Side-chain swaps in a nanobody against an AlpA family protein

The target was an AlpA family phage regulatory protein, with this sequence: MANSTINLATQRFFISDKEVRETLGISQPTLWRWTQELGFPKAVKGMRGKRPYKEFIEWAKERGMV

The binder was a nanobody (VHH), which started as: QVQLVESGGGLVQAGGSLRLSCAASGSDLSTYHVGWYRQAPGKQRELVAAITSLDFIFYADSVKGRFTISRGNAKNTVYLQMNSLSVEDTAVYYCAAFRPTGTSDITAEEDYQYWGQGTQVTVSS

Computed backbone of the complex, before any changes:
Amino acid sequence: MANSTINLATQRFFISDKEVRETLGISQPTLWRWTQELGFPKAVKGMRGKRPYKEFIEWAKERGMV
Amino acid sequence: QVQLVESGGGLVQAGGSLRLSCAASGSDLSTYHVGWYRQAPGKQRELVAAITSLDFIFYADSVKGRFTISRGNAKNTVYLQMNSLSVEDTAVYYCAAFRPTGTSDITAEEDYQYWGQGTQVTVSS
């Protein structure tokens, strides 16, 4: 499983709410509103304040943000 | 301390295109969040597009697919390419910027610290 370990080291699975806010330039109330109203990826079950990174990037691409 | 100057406005026929430029002096825009606002006569000023210091982009729904914001950091300039213009796009367009904080919000007009004088865009039918 050496290749799996290398892939995990080069792949990002999670992004914190803080980093989402810094990257998108938004406040926490806006992040919460976008989660409720615009389909922004919900926090990972069991991991408060963490969002799935891949879904975050896909959401942003779909909206022309990247 | 940052001075912003918009250019590229003018009169254009509906369906046409314009490219607005926002040139900065006094500081490097690469660390700033930058937004384009517009204000039509008798209306509230509204955010049209914004680009974060990490190059993530926000668009108002009314302009998605028609307008494109971009940076030219080597020129200390932010652009707004406006395509498929209609009479509803007639407004004064403002460039605005601020340095992000831990609580700032690119969609909140009150967080924008520096503003240009505006450039008029008039779309004729």

Residues are numbered sequentially along each chain, with no antibody numbering scheme. The site on the target took in a helix ending at T23 and L24, the loop from G25 to S27, and the helical residues T30 and W34. It also included a helix bearing F56, A60 and R63, and the tail from G64 to V66. All structures and binding outcomes here were computed, and none was measured.

Each design was made from the best design so far, initially the starting nanobody, and compared with it. Swaps always refer to the binder and were carried forward only where stated.

The first swap was D105N in CDR3. The aspartate lay against target I26 and S27 and hydrogen-bonded to the S27 backbone and the S27 and T30 side chains. The variant's predicted affinity sank below that of the start. It had no reliable bound pose, which suggested that a neutral amide, despite its similar shape, was a poor substitute for a carboxylate among these hydrogen-bond donors.

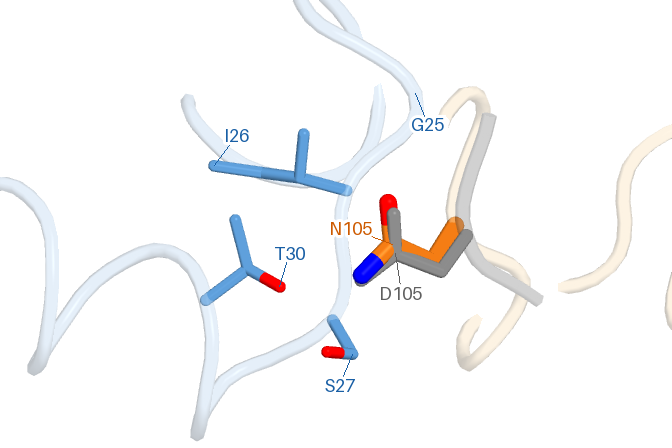
D105N laid onto the earlier pose, with the old side chain gray, the new one orange and target G25, I26, S27 and T30 blue. In every panel, a dashed line is a polar contact in that particular model; the discussion ignores those that don't recur across predictions.

H33Q/D105Q put glutamine in place of both that aspartate and a CDR1 histidine resting on target G25. The pair was predicted to be detrimental to binding, and the nanobody could not be placed with confidence. Losing the carboxylate was a plausible cause, but either swap could have contributed.

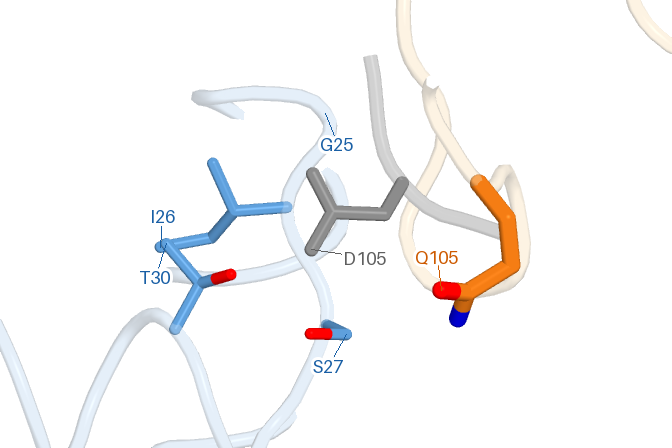
D105Q beside target G25, I26, S27 and T30.

F58R/D105Y changed a CDR2 phenylalanine that leaned on target W34, along with the aspartate bonded to target S27 and T30. In silico, this lowered affinity. No dependable pose emerged, perhaps because an aromatic contact and a polar anchor were removed together.

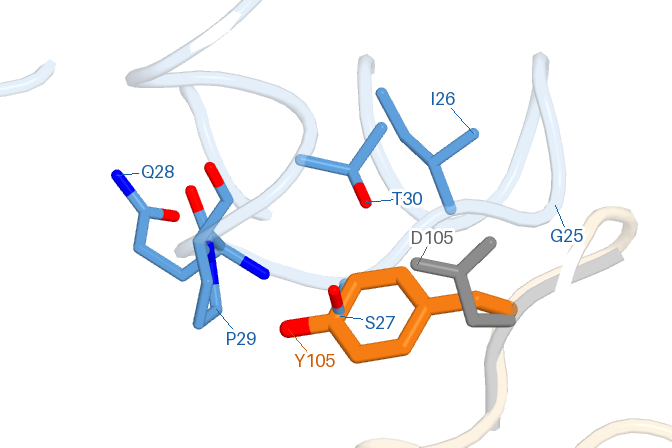
D105Y laid onto the earlier pose, with target residues G25 to T30.

F56M replaced the CDR2 phenylalanine that nestled among the target's T23, L24, F56, M65 and V66. The variant's modelled affinity fell below that of the start, and its placement was uncertain. Methionine is hydrophobic too, but its flexible chain probably filled this patch less well than a broad, rigid ring.

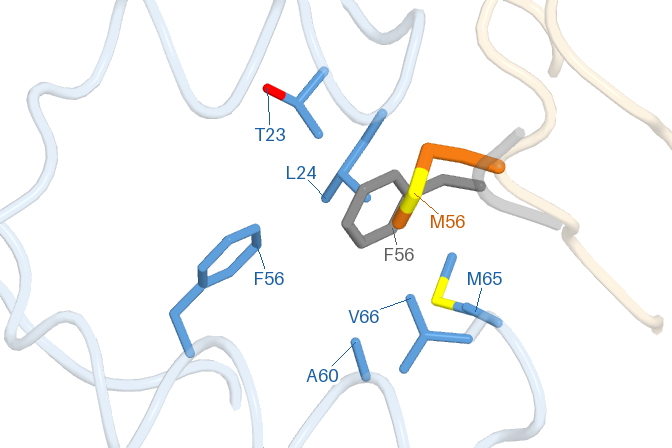
Binder F56M among target T23, L24, F56, A60, M65 and V66.

F56R exchanged the same ring, in the same largely nonpolar patch, for arginine. It was expected to harm binding, and it gave no trustworthy pose. Burying a charge beside leucine, methionine and valine usually costs energy, which may have been the trouble here.

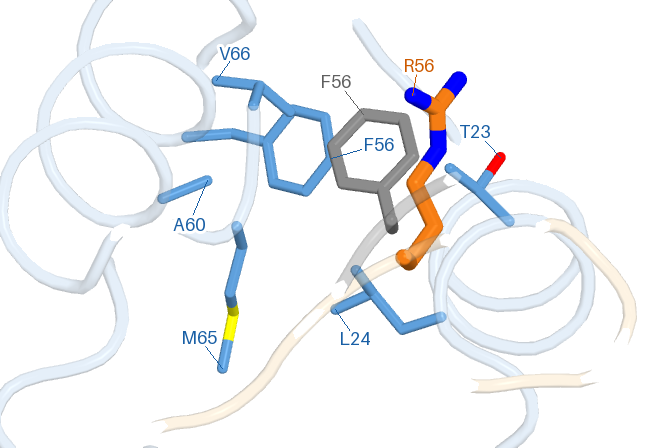
Binder F56R among target T23, L24, F56, A60, M65 and V66.

I57T altered the next CDR2 residue, which touched target M65 and shared a backbone-to-backbone hydrogen bond with it. In silico, affinity stayed about the same, and the swap was not kept. Threonine preserved the backbone bond, lost the packing and added a hydrogen bond to the backbone of target G64. The gain and the loss may have cancelled.

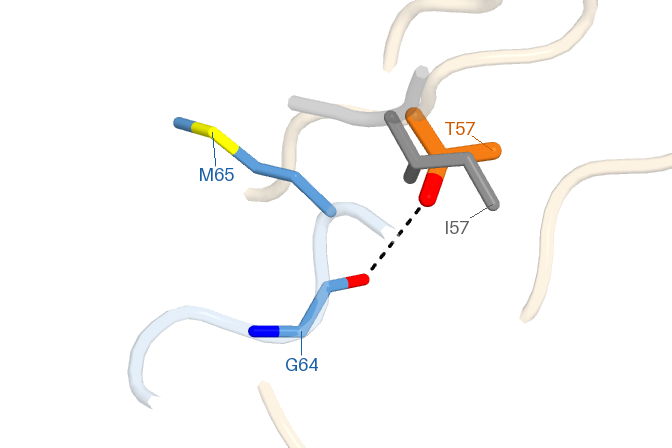
I57T next to target G64 and M65.

I57P/I106V changed two isoleucines that each made a main-chain hydrogen bond and a packing contact, I57 with target M65 and I106, in CDR3, with target G25. Predicted affinity dropped below that of the start, with no clear bound arrangement. Proline lacks an amide hydrogen and restricts the backbone, so it may have upset the pairing with M65, though the valine's share was unknown.

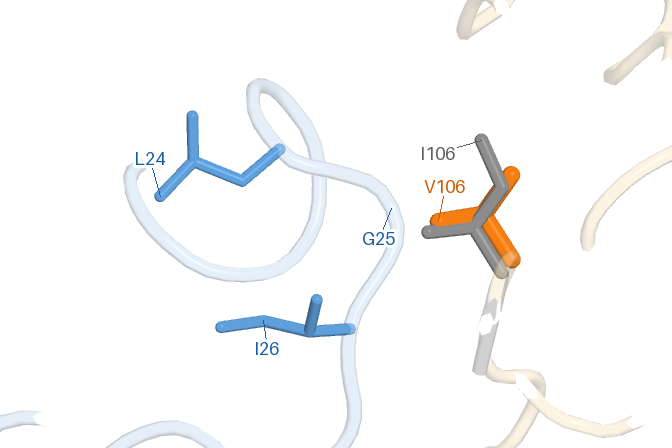
I106V near target L24, G25 and I26.

I57A trimmed the isoleucine lying against target M65 to a methyl side chain. This was predicted to benefit binding, and it became the best design so far. Alanine held the backbone bond to M65 and gave up the packing. The main chain therefore seemed to be the useful part of this residue, although the contacts did not explain the gain itself.

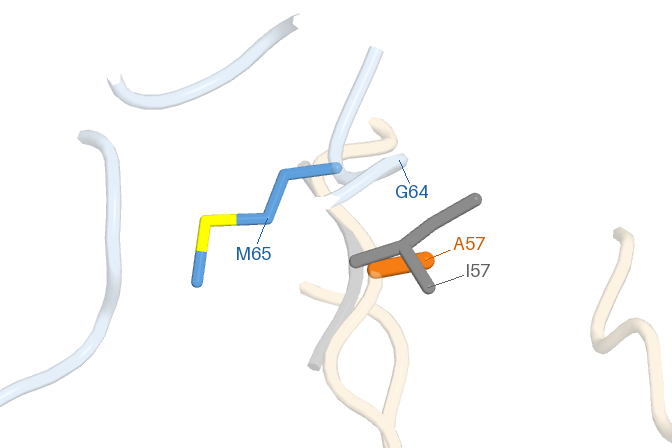
I57A next to target G64 and M65.

With A57 in place, D55N/S104N changed two peripheral residues. D55 in CDR2 only grazed target M65, and S104 in CDR3 brushed target G25, I26 and S27. In silico, the pair lowered affinity sharply. Both asparagines made the same faint contacts as before, leaving the large loss unexplained and attributable to neither swap alone.

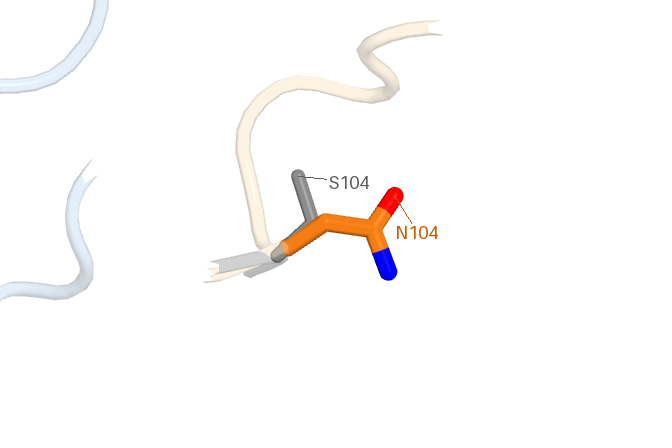
S104N, with no target residue near enough to be drawn.

F56N/D105Y replaced the ring lying on target T23, L24, M65 and V66 and the aspartate bonded to target S27 and T30. Computed affinity sank far below that of the best design so far. No convincing pose remained, probably because hydrophobic packing in CDR2 and hydrogen bonding in CDR3 were disturbed at once.

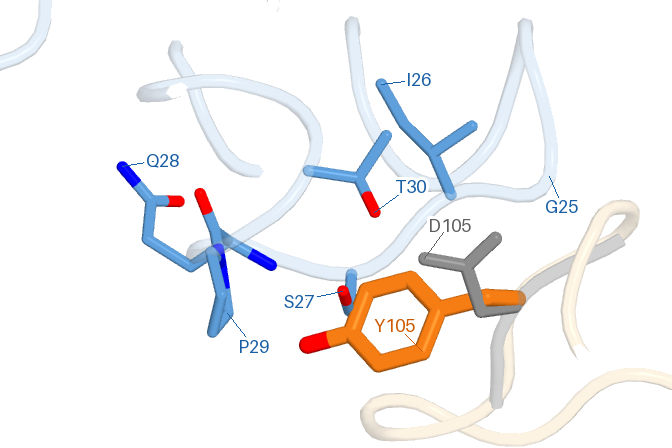
D105Y overlaid on the earlier pose, beside target residues G25 to T30.

D105K reversed the charge of the residue facing target S27 and T30. It was predicted to be strongly detrimental, and the complex had no settled geometry. Lysine is long and its charged tip cannot accept hydrogen bonds, so it presumably could not take over the aspartate's role.

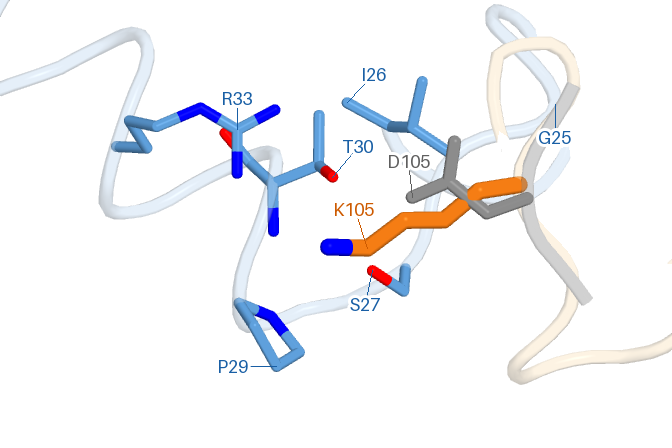
D105K laid onto the earlier pose, near target S27, P29, T30 and R33.

G102E gave a side chain to a CDR3 glycine that had no consistent contact with the target. In silico, it raised affinity, and it joined I57A in the best design so far. The glutamate made no lasting contact either, so the interface offered no direct explanation. One possibility is that replacing a flexible glycine steadied the loop carrying binder D105 and I106.

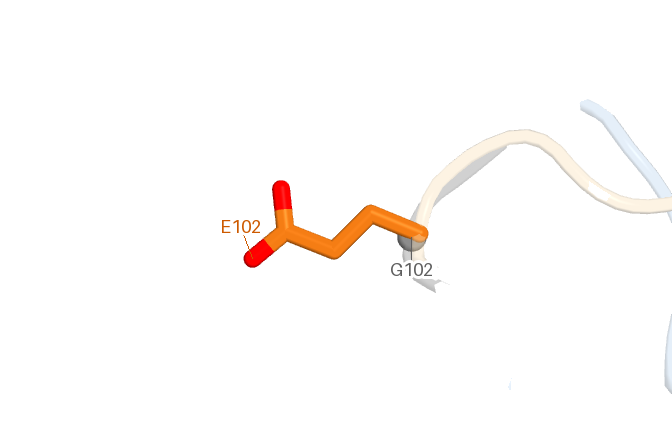
G102E, with no target residue close enough to show.

S104H enlarged the serine that skimmed target G25, I26 and S27. The variant's predicted affinity fell below that of the best design so far. Histidine touched the same residues just as lightly, so the contacts gave no reason, though a small residue may suit the shape of CDR3 here.

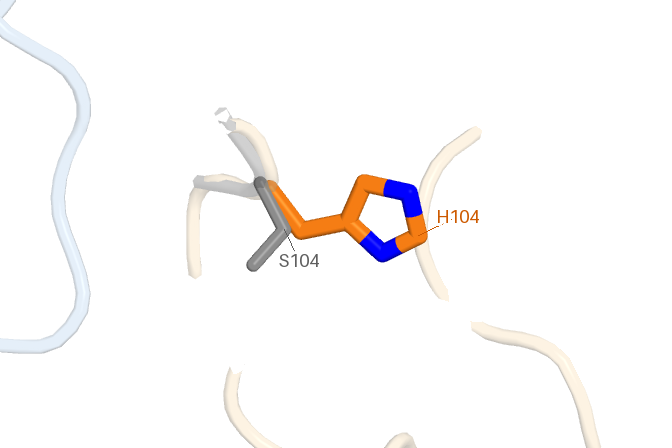
S104H, with no target residue within drawing distance.

A57L put a larger side chain on the alanine whose backbone paired with target M65. It was expected to be roughly neutral for binding, and alanine stayed. Leucine kept the backbone bond and restored packing on M65 to no evident advantage. Since leucine matched alanine while isoleucine and threonine had not, size was a poor guide. Branching close to the backbone, which those two share, may have mattered more.

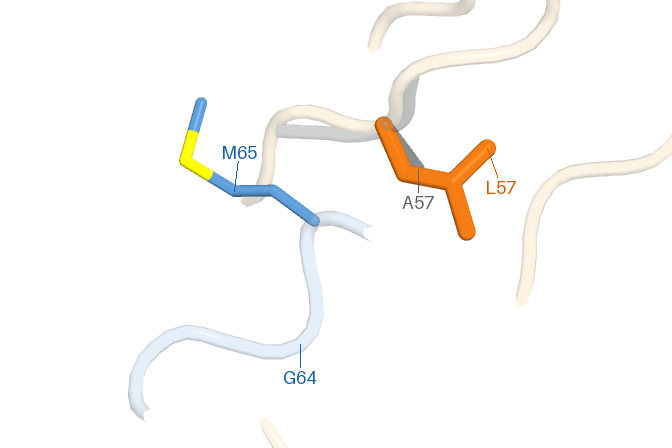
A57L next to target G64 and M65.

T52S/F58N changed two CDR2 residues. T52 hydrogen-bonded to the backbone of target T23 and touched L24, while F58 now lay against target W34 and M65. In silico, the pair raised affinity, and both swaps were carried forward. Serine kept the bond to T23 without the L24 contact, and asparagine kept M65 without W34. The lost packing was apparently dispensable, but it did not account for the gain, and neither swap could be credited alone.

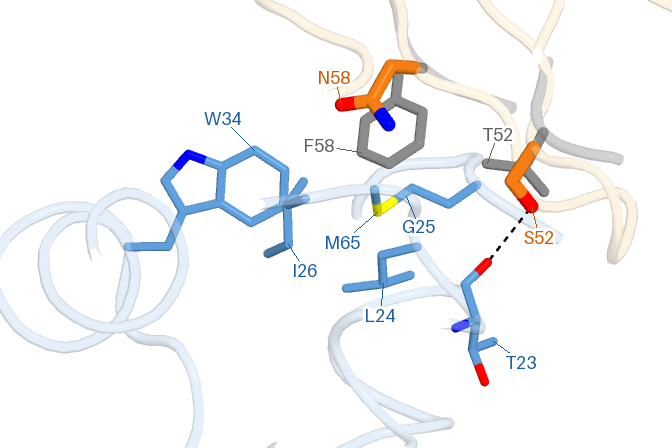
T52S/F58N with target T23, L24, W34 and M65.

I106T made a polar residue of the isoleucine that rested on target G25 and paired with its backbone. Modelled affinity dropped below that of the best design so far. Yet threonine kept both interactions and added a hydrogen bond to the G25 backbone, while binder S52 and N58 gained contact with target L24 and W34, respectively. The new bond may not have repaid the cost of taking a hydroxyl out of water.

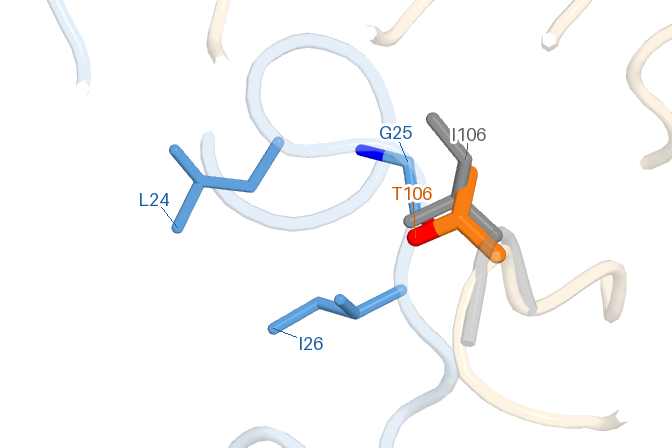
I106T near target L24, G25 and I26.

D105Y/I106T changed the neighbouring CDR3 residues that together held target G25 to S27 and T30. The pair was predicted to be very damaging to binding, and no reliable pose was found. The loss exceeded that with I106T alone, suggesting that a bulky tyrosine could not reproduce the aspartate's hydrogen bonds.

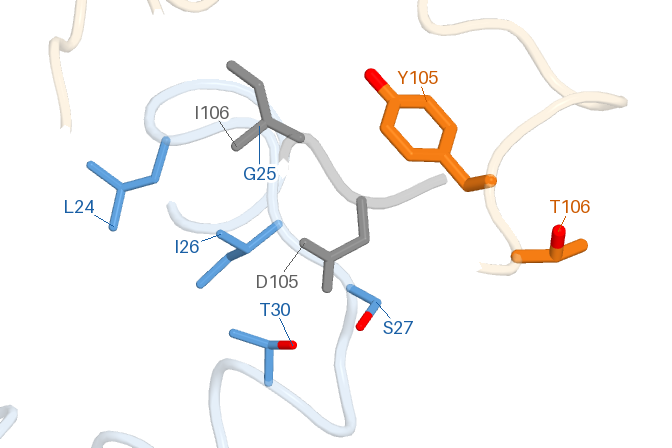
D105Y/I106T laid onto the earlier pose, with target L24 to S27 and T30.

L54S/N58S placed serines in CDR2 where leucine had touched target T23 and asparagine had touched target M65. In silico, this lowered affinity. S54 still met T23, S58 only grazed target W34 and M65, and binder S52 picked up target L24. The smaller side chains probably covered the surface less well, though their separate effects were unknown.

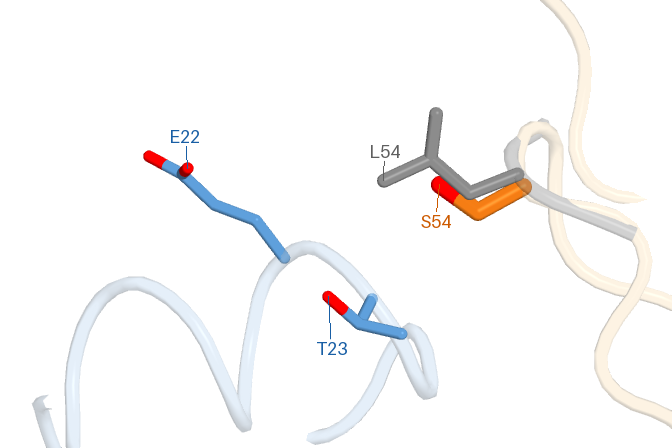
L54S beside target E22 and T23.

S104L put a hydrophobic residue in place of the serine at the edge of target G25, I26 and S27. Its predicted affinity sank below that of the best design so far. Leucine made the same glancing contacts, and binder S52 gained target L24, neither of which explained the loss. As with histidine, the extra bulk may have disturbed CDR3.

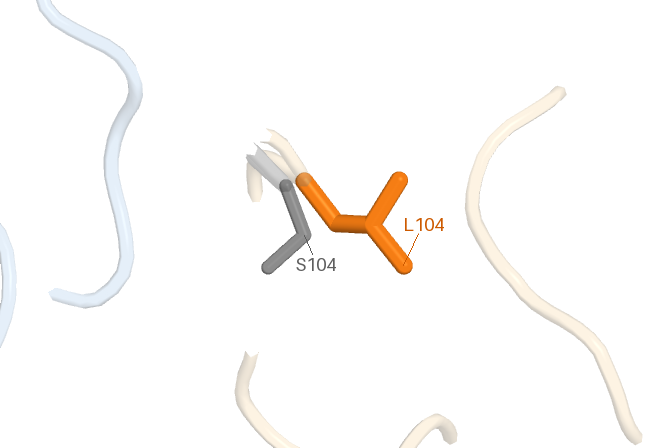
S104L, with no target residue near enough to appear.

The best design overall carried T52S/I57A/F58N/G102E. It was predicted to bind far better than the start, with moderate confidence in its modelled interface. Its sequence was: QVQLVESGGGLVQAGGSLRLSCAASGSDLSTYHVGWYRQAPGKQRELVAAISSLDFANYADSVKGRFTISRGNAKNTVYLQMNSLSVEDTAVYYCAAFRPTETSDITAEEDYQYWGQGTQVTVSS

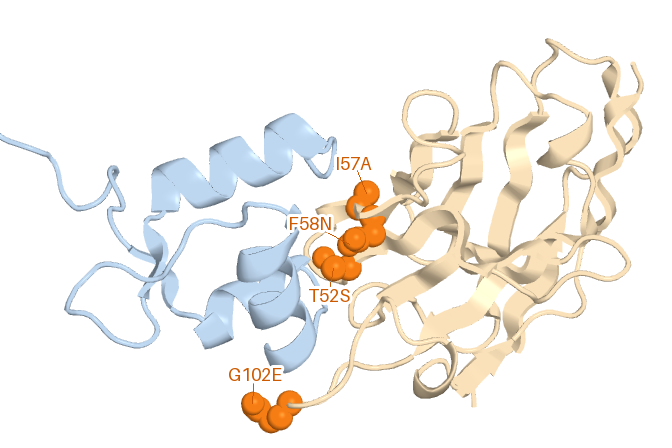
The whole final complex, with the target pale blue, the binder pale orange and the side chains that differ from the start as orange spheres.

For this target, the predictions favored a binder with two anchors: an aromatic F56 in the hydrophobic patch around target L24, M65 and V66, and a short, acidic D105 bonded to target S27 and T30. Beside these, they favored backbone pairing with target M65 through alanine or leucine at binder position 57, and with target G25 through a nonpolar I106. They also preferred the binder's S52 and N58 as a pair, with L54 retained, a small serine at 104, and glutamate over glycine at 102, even though that glutamate ended up near the like-charged target E22. The changes they disfavored were replacing either anchor, enlarging residue 104, putting threonine at 106 and, less certainly, putting proline at 57.